Substitutions in a minibinder against an aromatic ring-cleaving dioxygenase

The target was an aromatic ring-cleaving dioxygenase from Pseudomonadota, or possibly one domain of it. The site combined one face of a helix with neighbouring loops, and the binder was a helical protein of 78 residues.

Target sequence: MHTAHRHRPGHSPWGQATASEPTPRPTSVRPGEATLPVTPRAYTDIKSYHAHIYFDEDSFEKAALLRRWAAERFPVELGNWNLEPRGPHVTPSFYFGFTNDLLPVLVPWLQLNSLGLTILIHPNTGDGRADHLYYALWVNRAQPVNAYNWPAPKPGEREPLEEVFPNVVPTVPLET

Starting binder: MNESQLKMMVPIVVAPIVNEVVVKYGEKEASDVPKEEILEIVKKFIEQNKDSSIMKEVRKNFSPEELADLVKEELKKQ

Structure prediction before any mutation:
């Protein structure tokens, strides 16, 4: 029996089916990584986070409510609405960018207030491919992210990080 | 595109813009925002979504000014 969460491609005013091409599953050794690492990555490589909120025509109102709730309560960088799939994201979406200090509160808050939406939470480490594929946390059921074919950074290099710039000022105290 | 199909697509564009006005100005103040401020938000939204098939189709039938009117109308209902 299929789950209620499987994709249902069809005619949607929000655009096409959720994905035109599935992301291949990552291997245990990523392209460009010939051997296992000798030491763990430093957690201080995480410079910020993004949370991507995914939605479609049936869940737009939930996404809009979550967007408003979060903007009222957290000093996040509020990303643009994407009415159709954009970049690696296979459904309509928007994101919150946030600084590391918000992680212990905002992530649990999103878990409790997802309204049944799928949320990708990923760090920004200078390796965008790994950030979206291997370092991802998911609220609800994960969905494909079309980042598998993104180039890995060359050894010793990192992609320029987009700095997180909070652009909303909270006006509502967090519920406790 | 027929009138029924357009009626389905217009809210898809208008509703997120209404949300942006509410986020920027606050729920109590949003219904009083002047059209000129709404129009700037509309123009930004159009540019951000210029490649969207939904946006392209709506824009064949509605100017940015007309969309701002629809947004203002919707804000007054809230």
């Amino acid at each position: 029996m299929h789950t209620a969460h499987r994709h249902r491609p069809g005619h949607s005013p929000w655009g096409q089916a959720t994905a035109s091409e599935p992301t291949p599953r990552p291997t245990s050794v990523r392209p460009g990584e010939a051997t296992l690492p000798v030491t763990p990555r430093a957690y201080t490589d995480i410079k910020s986070y993004h949370a991507h909120i995914y939605f479609d025509e049936d869940s737009f109102e939930k996404a809009a409510l979550l967007r408003r709730w979060a903007a009222e309560r957290f000093p996040v960088e509020l990303g643009n609405w994407n009415l159709e799939p954009r970049g690696p994201h296979v459904t309509p979406s928007f994101y919150f960018g946030f600084t590391n200090d918000l992680l212990p509160v905002l992530v649990p808050w999103l878990q409790l207030n997802s309204l049944g939406l799928t949320i990708l939470i990923h760090p920004n480490t200078g390796d965008g491919r790994a950030d979206h594929l291997y370092y991802a946390l998911w609220v609800n059921r994960a969905q494909p992210v079309n980042a598998y074919n993104w180039p890995a950074p060359k050894p010793g290099e990192r992609e320029p990080l987009e700095e997180v710039f909070p652009n909303v000022v909270p006006t509502v105290p967090l519920e406790t | 595109m027929n009138e029924s199909q357009l009626k389905m697509m217009v809210p898809i564009v208008v509703a997120p813009i209404v949300n942006e006005v509410v986020v920027k100005y606050g729920e109590k103040e949003a219904s009083d925002v002047p059209k000129e401020e709404i129009l700037e938000i509309v123009k930004k939204f159009i540019e951000q979504n210029k490649d969207s098939s939904i946006m392209k189709e709506v824009r064949k039938n509605f100017s940015p000014e007309e969309l701002a009117d629809l947004v203002k109308e919707e804000l007054k209902k809230q």

At the outset, the binder's first helix lay against target F60, A64, R67, R68 and W81, while its third and fourth helices met the target loop around N80 to E84. All structures and binding changes were computed, not measured. Each variant was compared with the baseline, the best design up to that point.

1. For the Q48→E variant, binding probably deteriorated. In the binder's third helix, Q48 had packed against target N80 and hydrogen-bonded to it, with a backbone hydrogen bond to target R86 as well. The variant had no reliable pose. Glutamate keeps the shape but adds charge and cannot donate a side-chain hydrogen bond, which may have mattered beside N80.

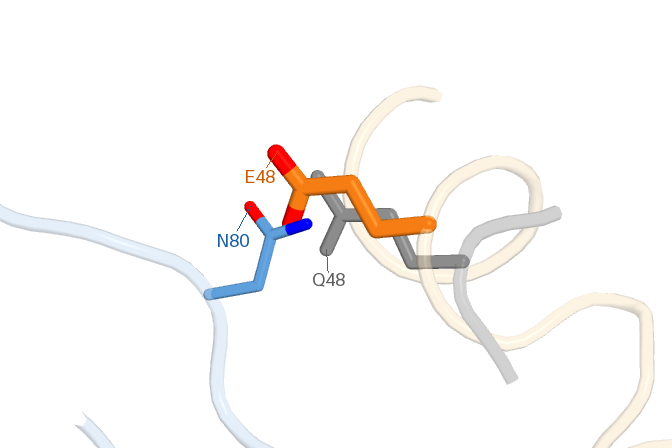
Q48→E beside target N80, with the old side chain in gray, the new one in orange and target residues in blue. Throughout, dashed lines are the polar contacts of just the one model drawn; the text counts only contacts that most of the models share.

2. With V23→I, the binder likely ranked far above the baseline. This first-helix valine had rested on target R68 alone, whereas isoleucine also reached R67, A71 and L78. Its extra carbon presumably filled a hydrophobic recess lined partly by the arginine stems. Binder P11 and I12 replaced P16 against target F60, while binder N19 left target W81 and binder E27 lost its salt bridge to R68. The substitution was kept.

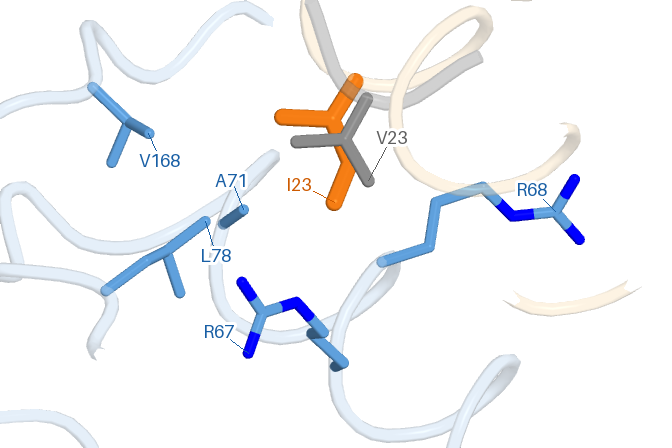
V23→I with target R67, R68, A71, L78 and V168.

3. D51→P was expected to weaken the complex greatly. D51, in the loop before the binder's fourth helix, had only grazed target E84, yet the variant could not be placed with confidence. Proline restricts the backbone and may have distorted the loop.

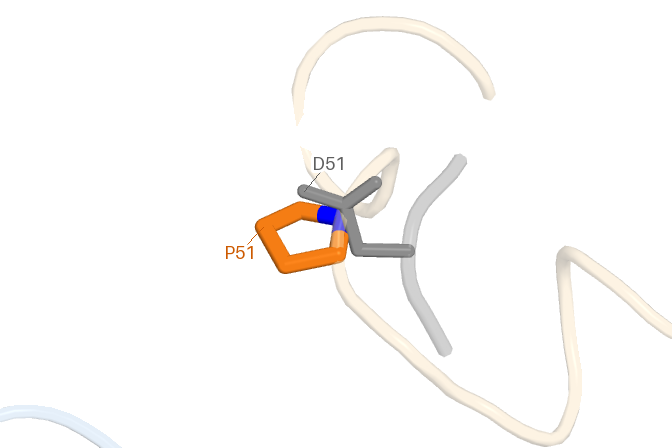
D51→P, with no target residue near enough to be drawn.

4. With S52→V in place, the target was predicted to be engaged less well. Both residues packed against target E84 from the same binder loop. Although the E27 salt bridge and the P16 contact returned, binder P11 and I12 left target F60, and binder N49 lost a hydrogen bond to the target L83 backbone. The branched side chain may have nudged the binder out of register.

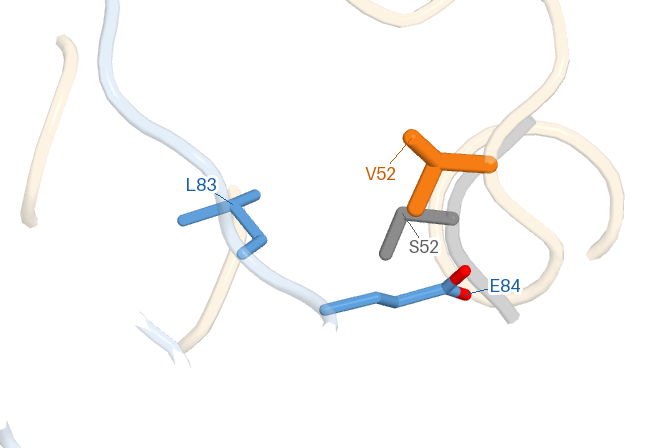
S52→V with target L83 and E84.

5. For the I12→E variant, predicted binding fell sharply. I12, in the first helix, had packed against target W14, E57 and F60, and no dependable pose emerged without it. A carboxylate was probably a poor partner for aromatic rings and for the like-charged E57.

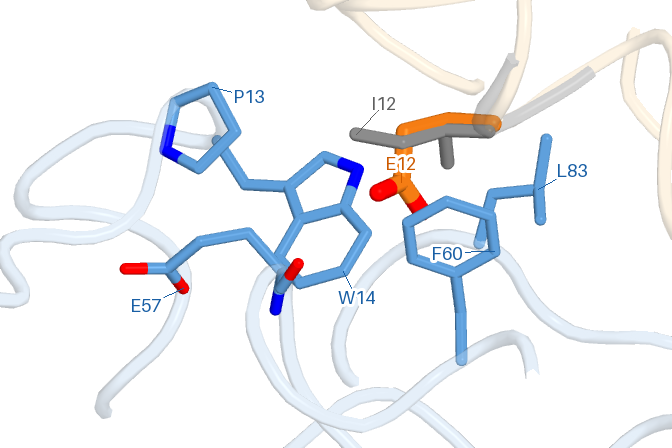
I12→E laid onto the earlier design's pose, with target P13, W14, E57, F60 and L83.

6. With I23→M, the binder likely ranked far below the baseline. Isoleucine had nestled among target R67, R68, A71 and L78, but the methionine variant's placement was uncertain. Hydrophobicity alone was apparently not enough, and a longer, flexible chain may have fitted poorly.

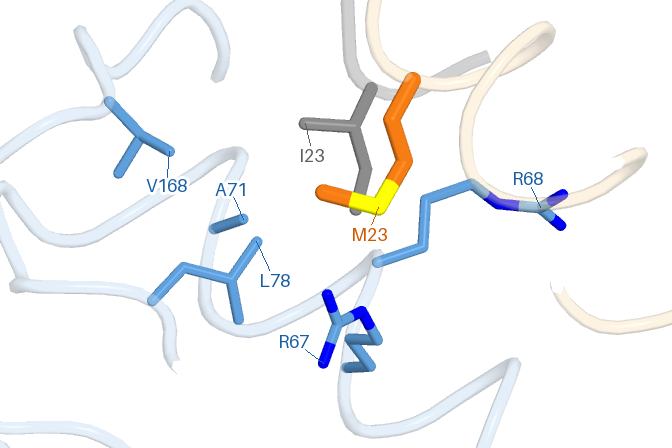
I23→M with target R67, R68, A71, L78 and V168.

7. I23→H was expected to weaken the complex severely. The snug isoleucine packing again gave way to an unreliable pose. A flat, polar ring was presumably ill suited to a recess that had accepted compact, branched aliphatic residues.

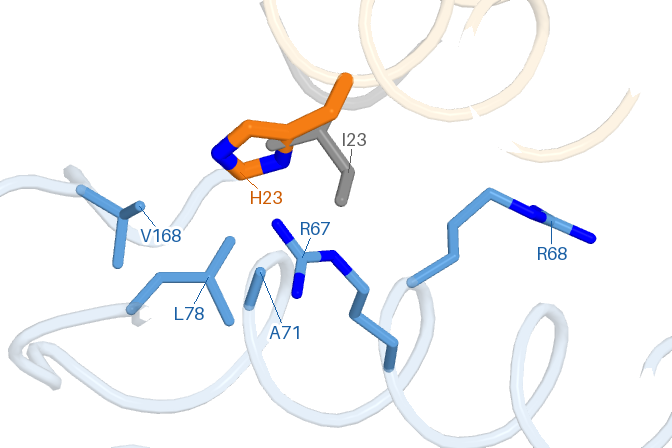
I23→H with target R67, R68, A71, L78 and V168.

8. With N19→F in place, modelled engagement of the target was worse. This first-helix asparagine had packed on target A64 and hydrogen-bonded to its backbone. Phenylalanine spread over A64, L65 and R68 but could not make that bond, and binder E20 lost its hydrogen bond to target W81. Binder S52 and M55 gained target L83 and the E27 salt bridge returned, yet these additions apparently did not make up for the polar contacts lost.

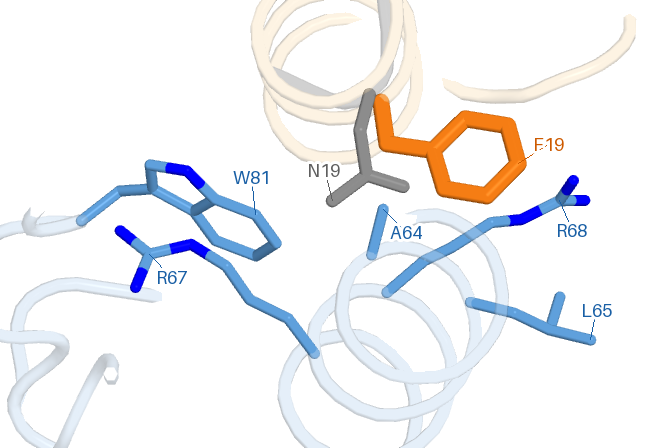
N19→F with target A64, L65, R67, R68 and W81.

9. For the P11→A variant, binding probably improved. Proline had packed against target F60, whereas alanine hardly reached it, so the contacts did not explain the gain. Alanine is the better helix former and may have steadied the binder's first helix. This substitution joined I23 in the baseline.

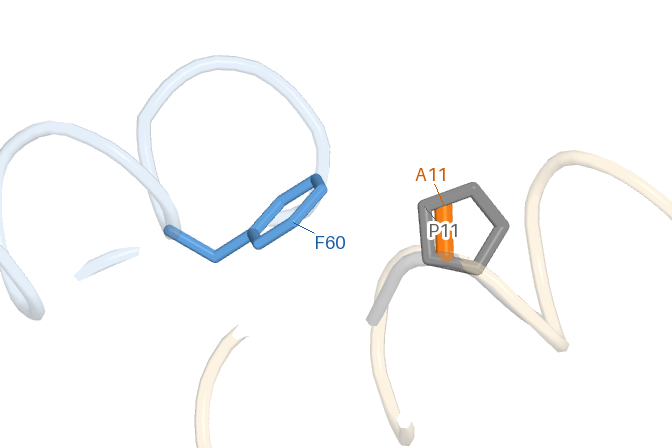
P11→A beside target F60.

10. With I23→K, the binder likely ranked far beneath the baseline. Lysine kept none of isoleucine's packing, made no consistent target contact, and the binder took a different pose. Besides being long and flexible, it was probably repelled by target R67 and R68.

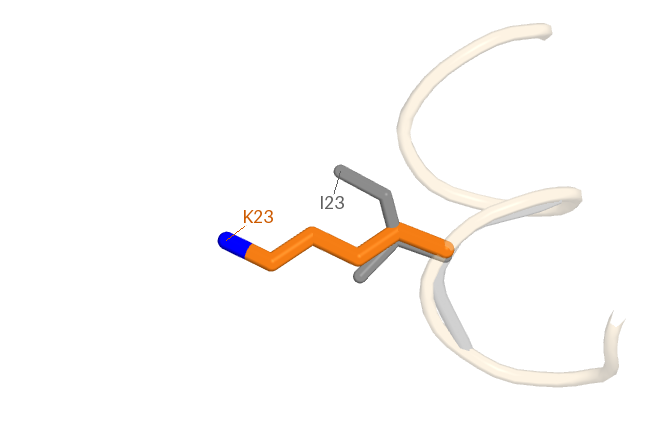
I23→K with the old binder laid onto the new pose and no target residue close enough to show.

11. I54→S was expected to weaken the complex substantially. In the fourth helix, I54 had only brushed target L83 and E84. Serine still brushed E84, and binder I12 lost contact with target E57. Such small changes hardly explained the drop, so the isoleucine may have been supporting the binder's own fold.

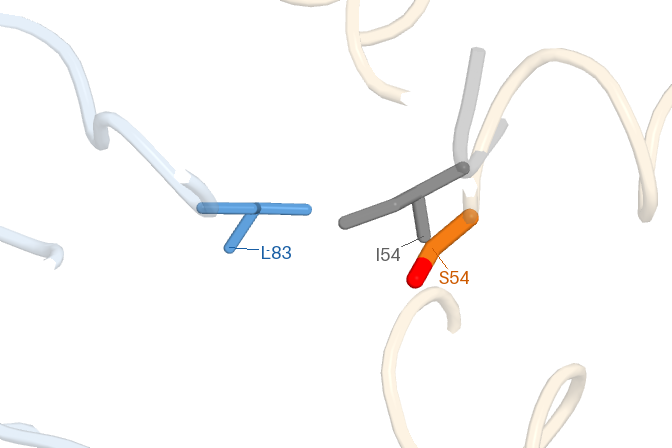
I54→S near target L83.

12. With N49→L in place, the target was predicted to be engaged far less well. From the third helix, N49 had hydrogen-bonded to the backbone of target W81 and L83 while packing on L83. Leucine retained only the packing, and binder I54 replaced S52 against target E84. Since the two side chains are similar in size, the missing hydrogen bonds were the likely cause.

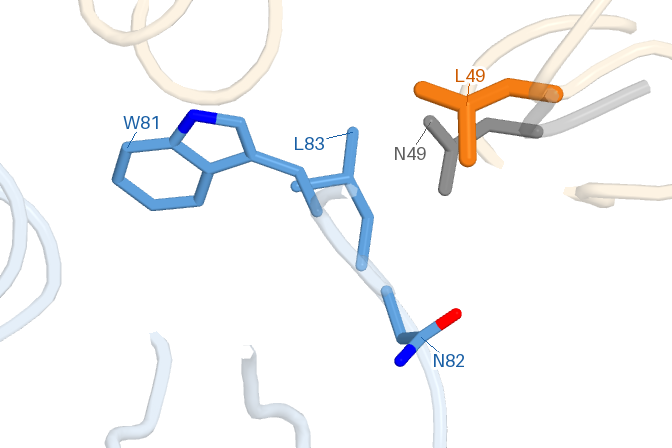
N49→L with target W81, N82 and L83.

13. For the N49→D variant, binding probably deteriorated greatly. No trustworthy pose replaced the one in which asparagine had gripped the target loop's backbone. Aspartate is polar and nearly identical in shape, but like leucine it lacks a side-chain donor, suggesting that the neutral amide itself was needed.

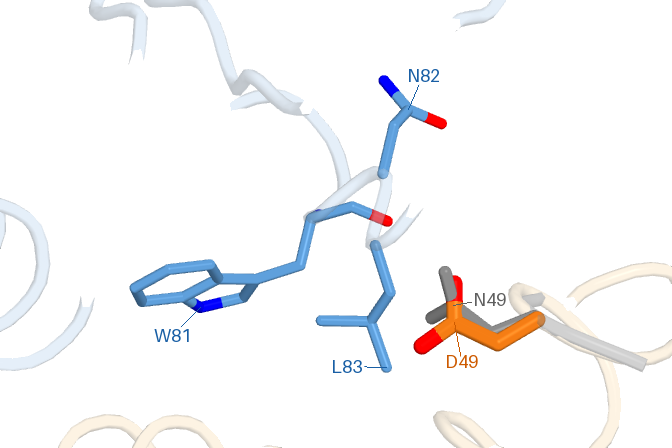
N49→D laid onto the earlier design's pose, with target W81, N82 and L83.

14. With D51→I, the binder likely ranked below the baseline. Aspartate's marginal contact with target E84 gave way to no persistent contact at all, which explained little. Since proline had also fared badly here, aspartate may have helped shape the binder's loop, as it often does near the start of a helix.

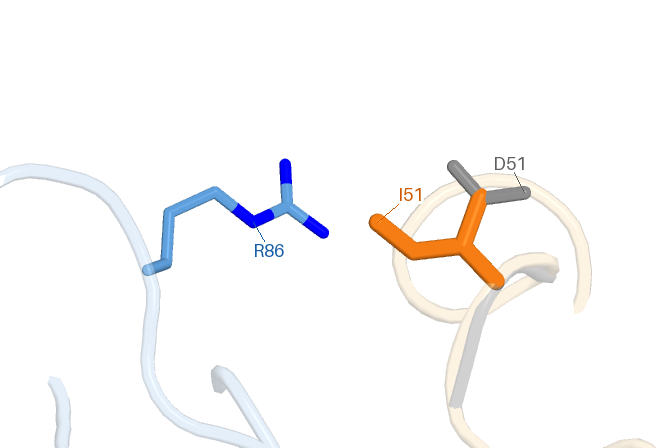
D51→I with the old binder laid onto the new pose, showing target R86.

15. E20→I was expected to weaken the complex drastically. This first-helix glutamate had formed a salt bridge with target R67, and had both hydrogen-bonded to and packed against target W81. The variant's position could not be established. Isoleucine could supply neither polar interaction, which probably removed an anchor linking the target's helix and loop.

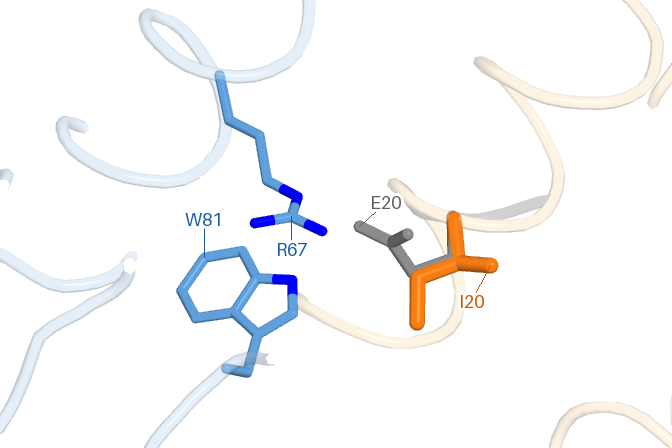
E20→I laid onto the earlier design's pose, with target R67 and W81.

16. With A15→V in place, the target was predicted to be engaged better. Both residues packed against target F60 from the first helix, and binder A11 now settled against that ring too. The somewhat larger nonpolar side chain presumably covered the aromatic surface more fully. The substitution was kept.

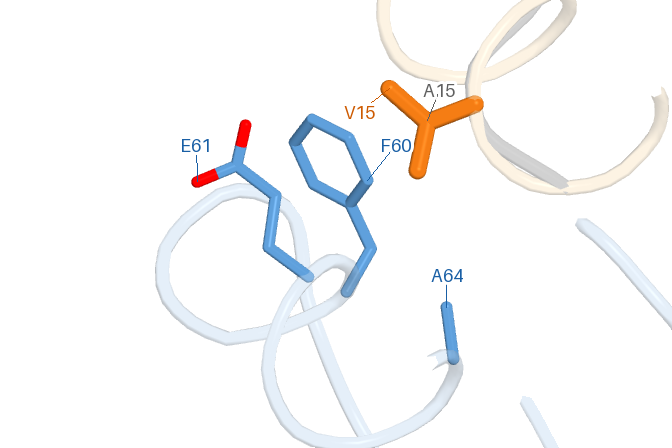
A15→V with target F60, E61 and A64.

The best design therefore carried P11→A, A15→V and V23→I. It was predicted to bind far better than the starting design, with a confidently modelled interface.

Final binder: MNESQLKMMVAIVVVPIVNEVVIKYGEKEASDVPKEEILEIVKKFIEQNKDSSIMKEVRKNFSPEELADLVKEELKKQ

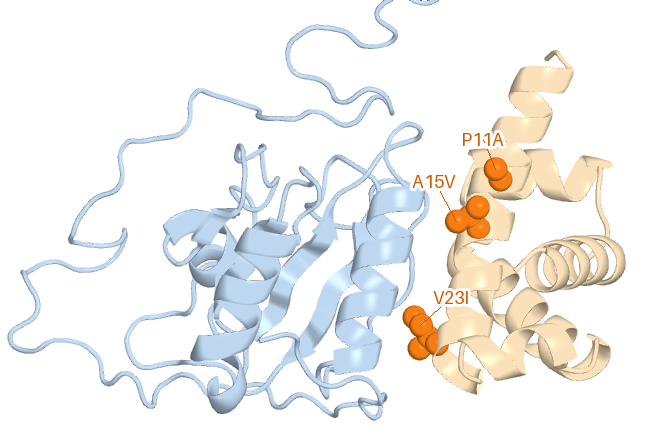
The whole final complex, with the target in pale blue, the binder in pale orange and the side chains that differ from the start as orange spheres.

For this target, the predictions favored compact nonpolar side chains along the binder's first helix: A11, I12 and V15 around target F60, and I23 among target R67, R68, A71 and L78. They also favored specific polar partners, with binder N19 at the target A64 backbone, E20 between target R67 and W81, and the neutral amides Q48 and N49 against target N80 and the W81 and L83 backbone. Binder F45 on target W81 and L83, and S53 at target E84, completed the modelled interface but were not varied.

The predictions argued against acids at binder positions 12, 48 and 49, against long, polar or charged residues at 23, and against trading the hydrogen bonds at 19, 20 or 49 for hydrophobic bulk. They also favored retaining binder D51, S52 and I54, despite their modest contact with the target.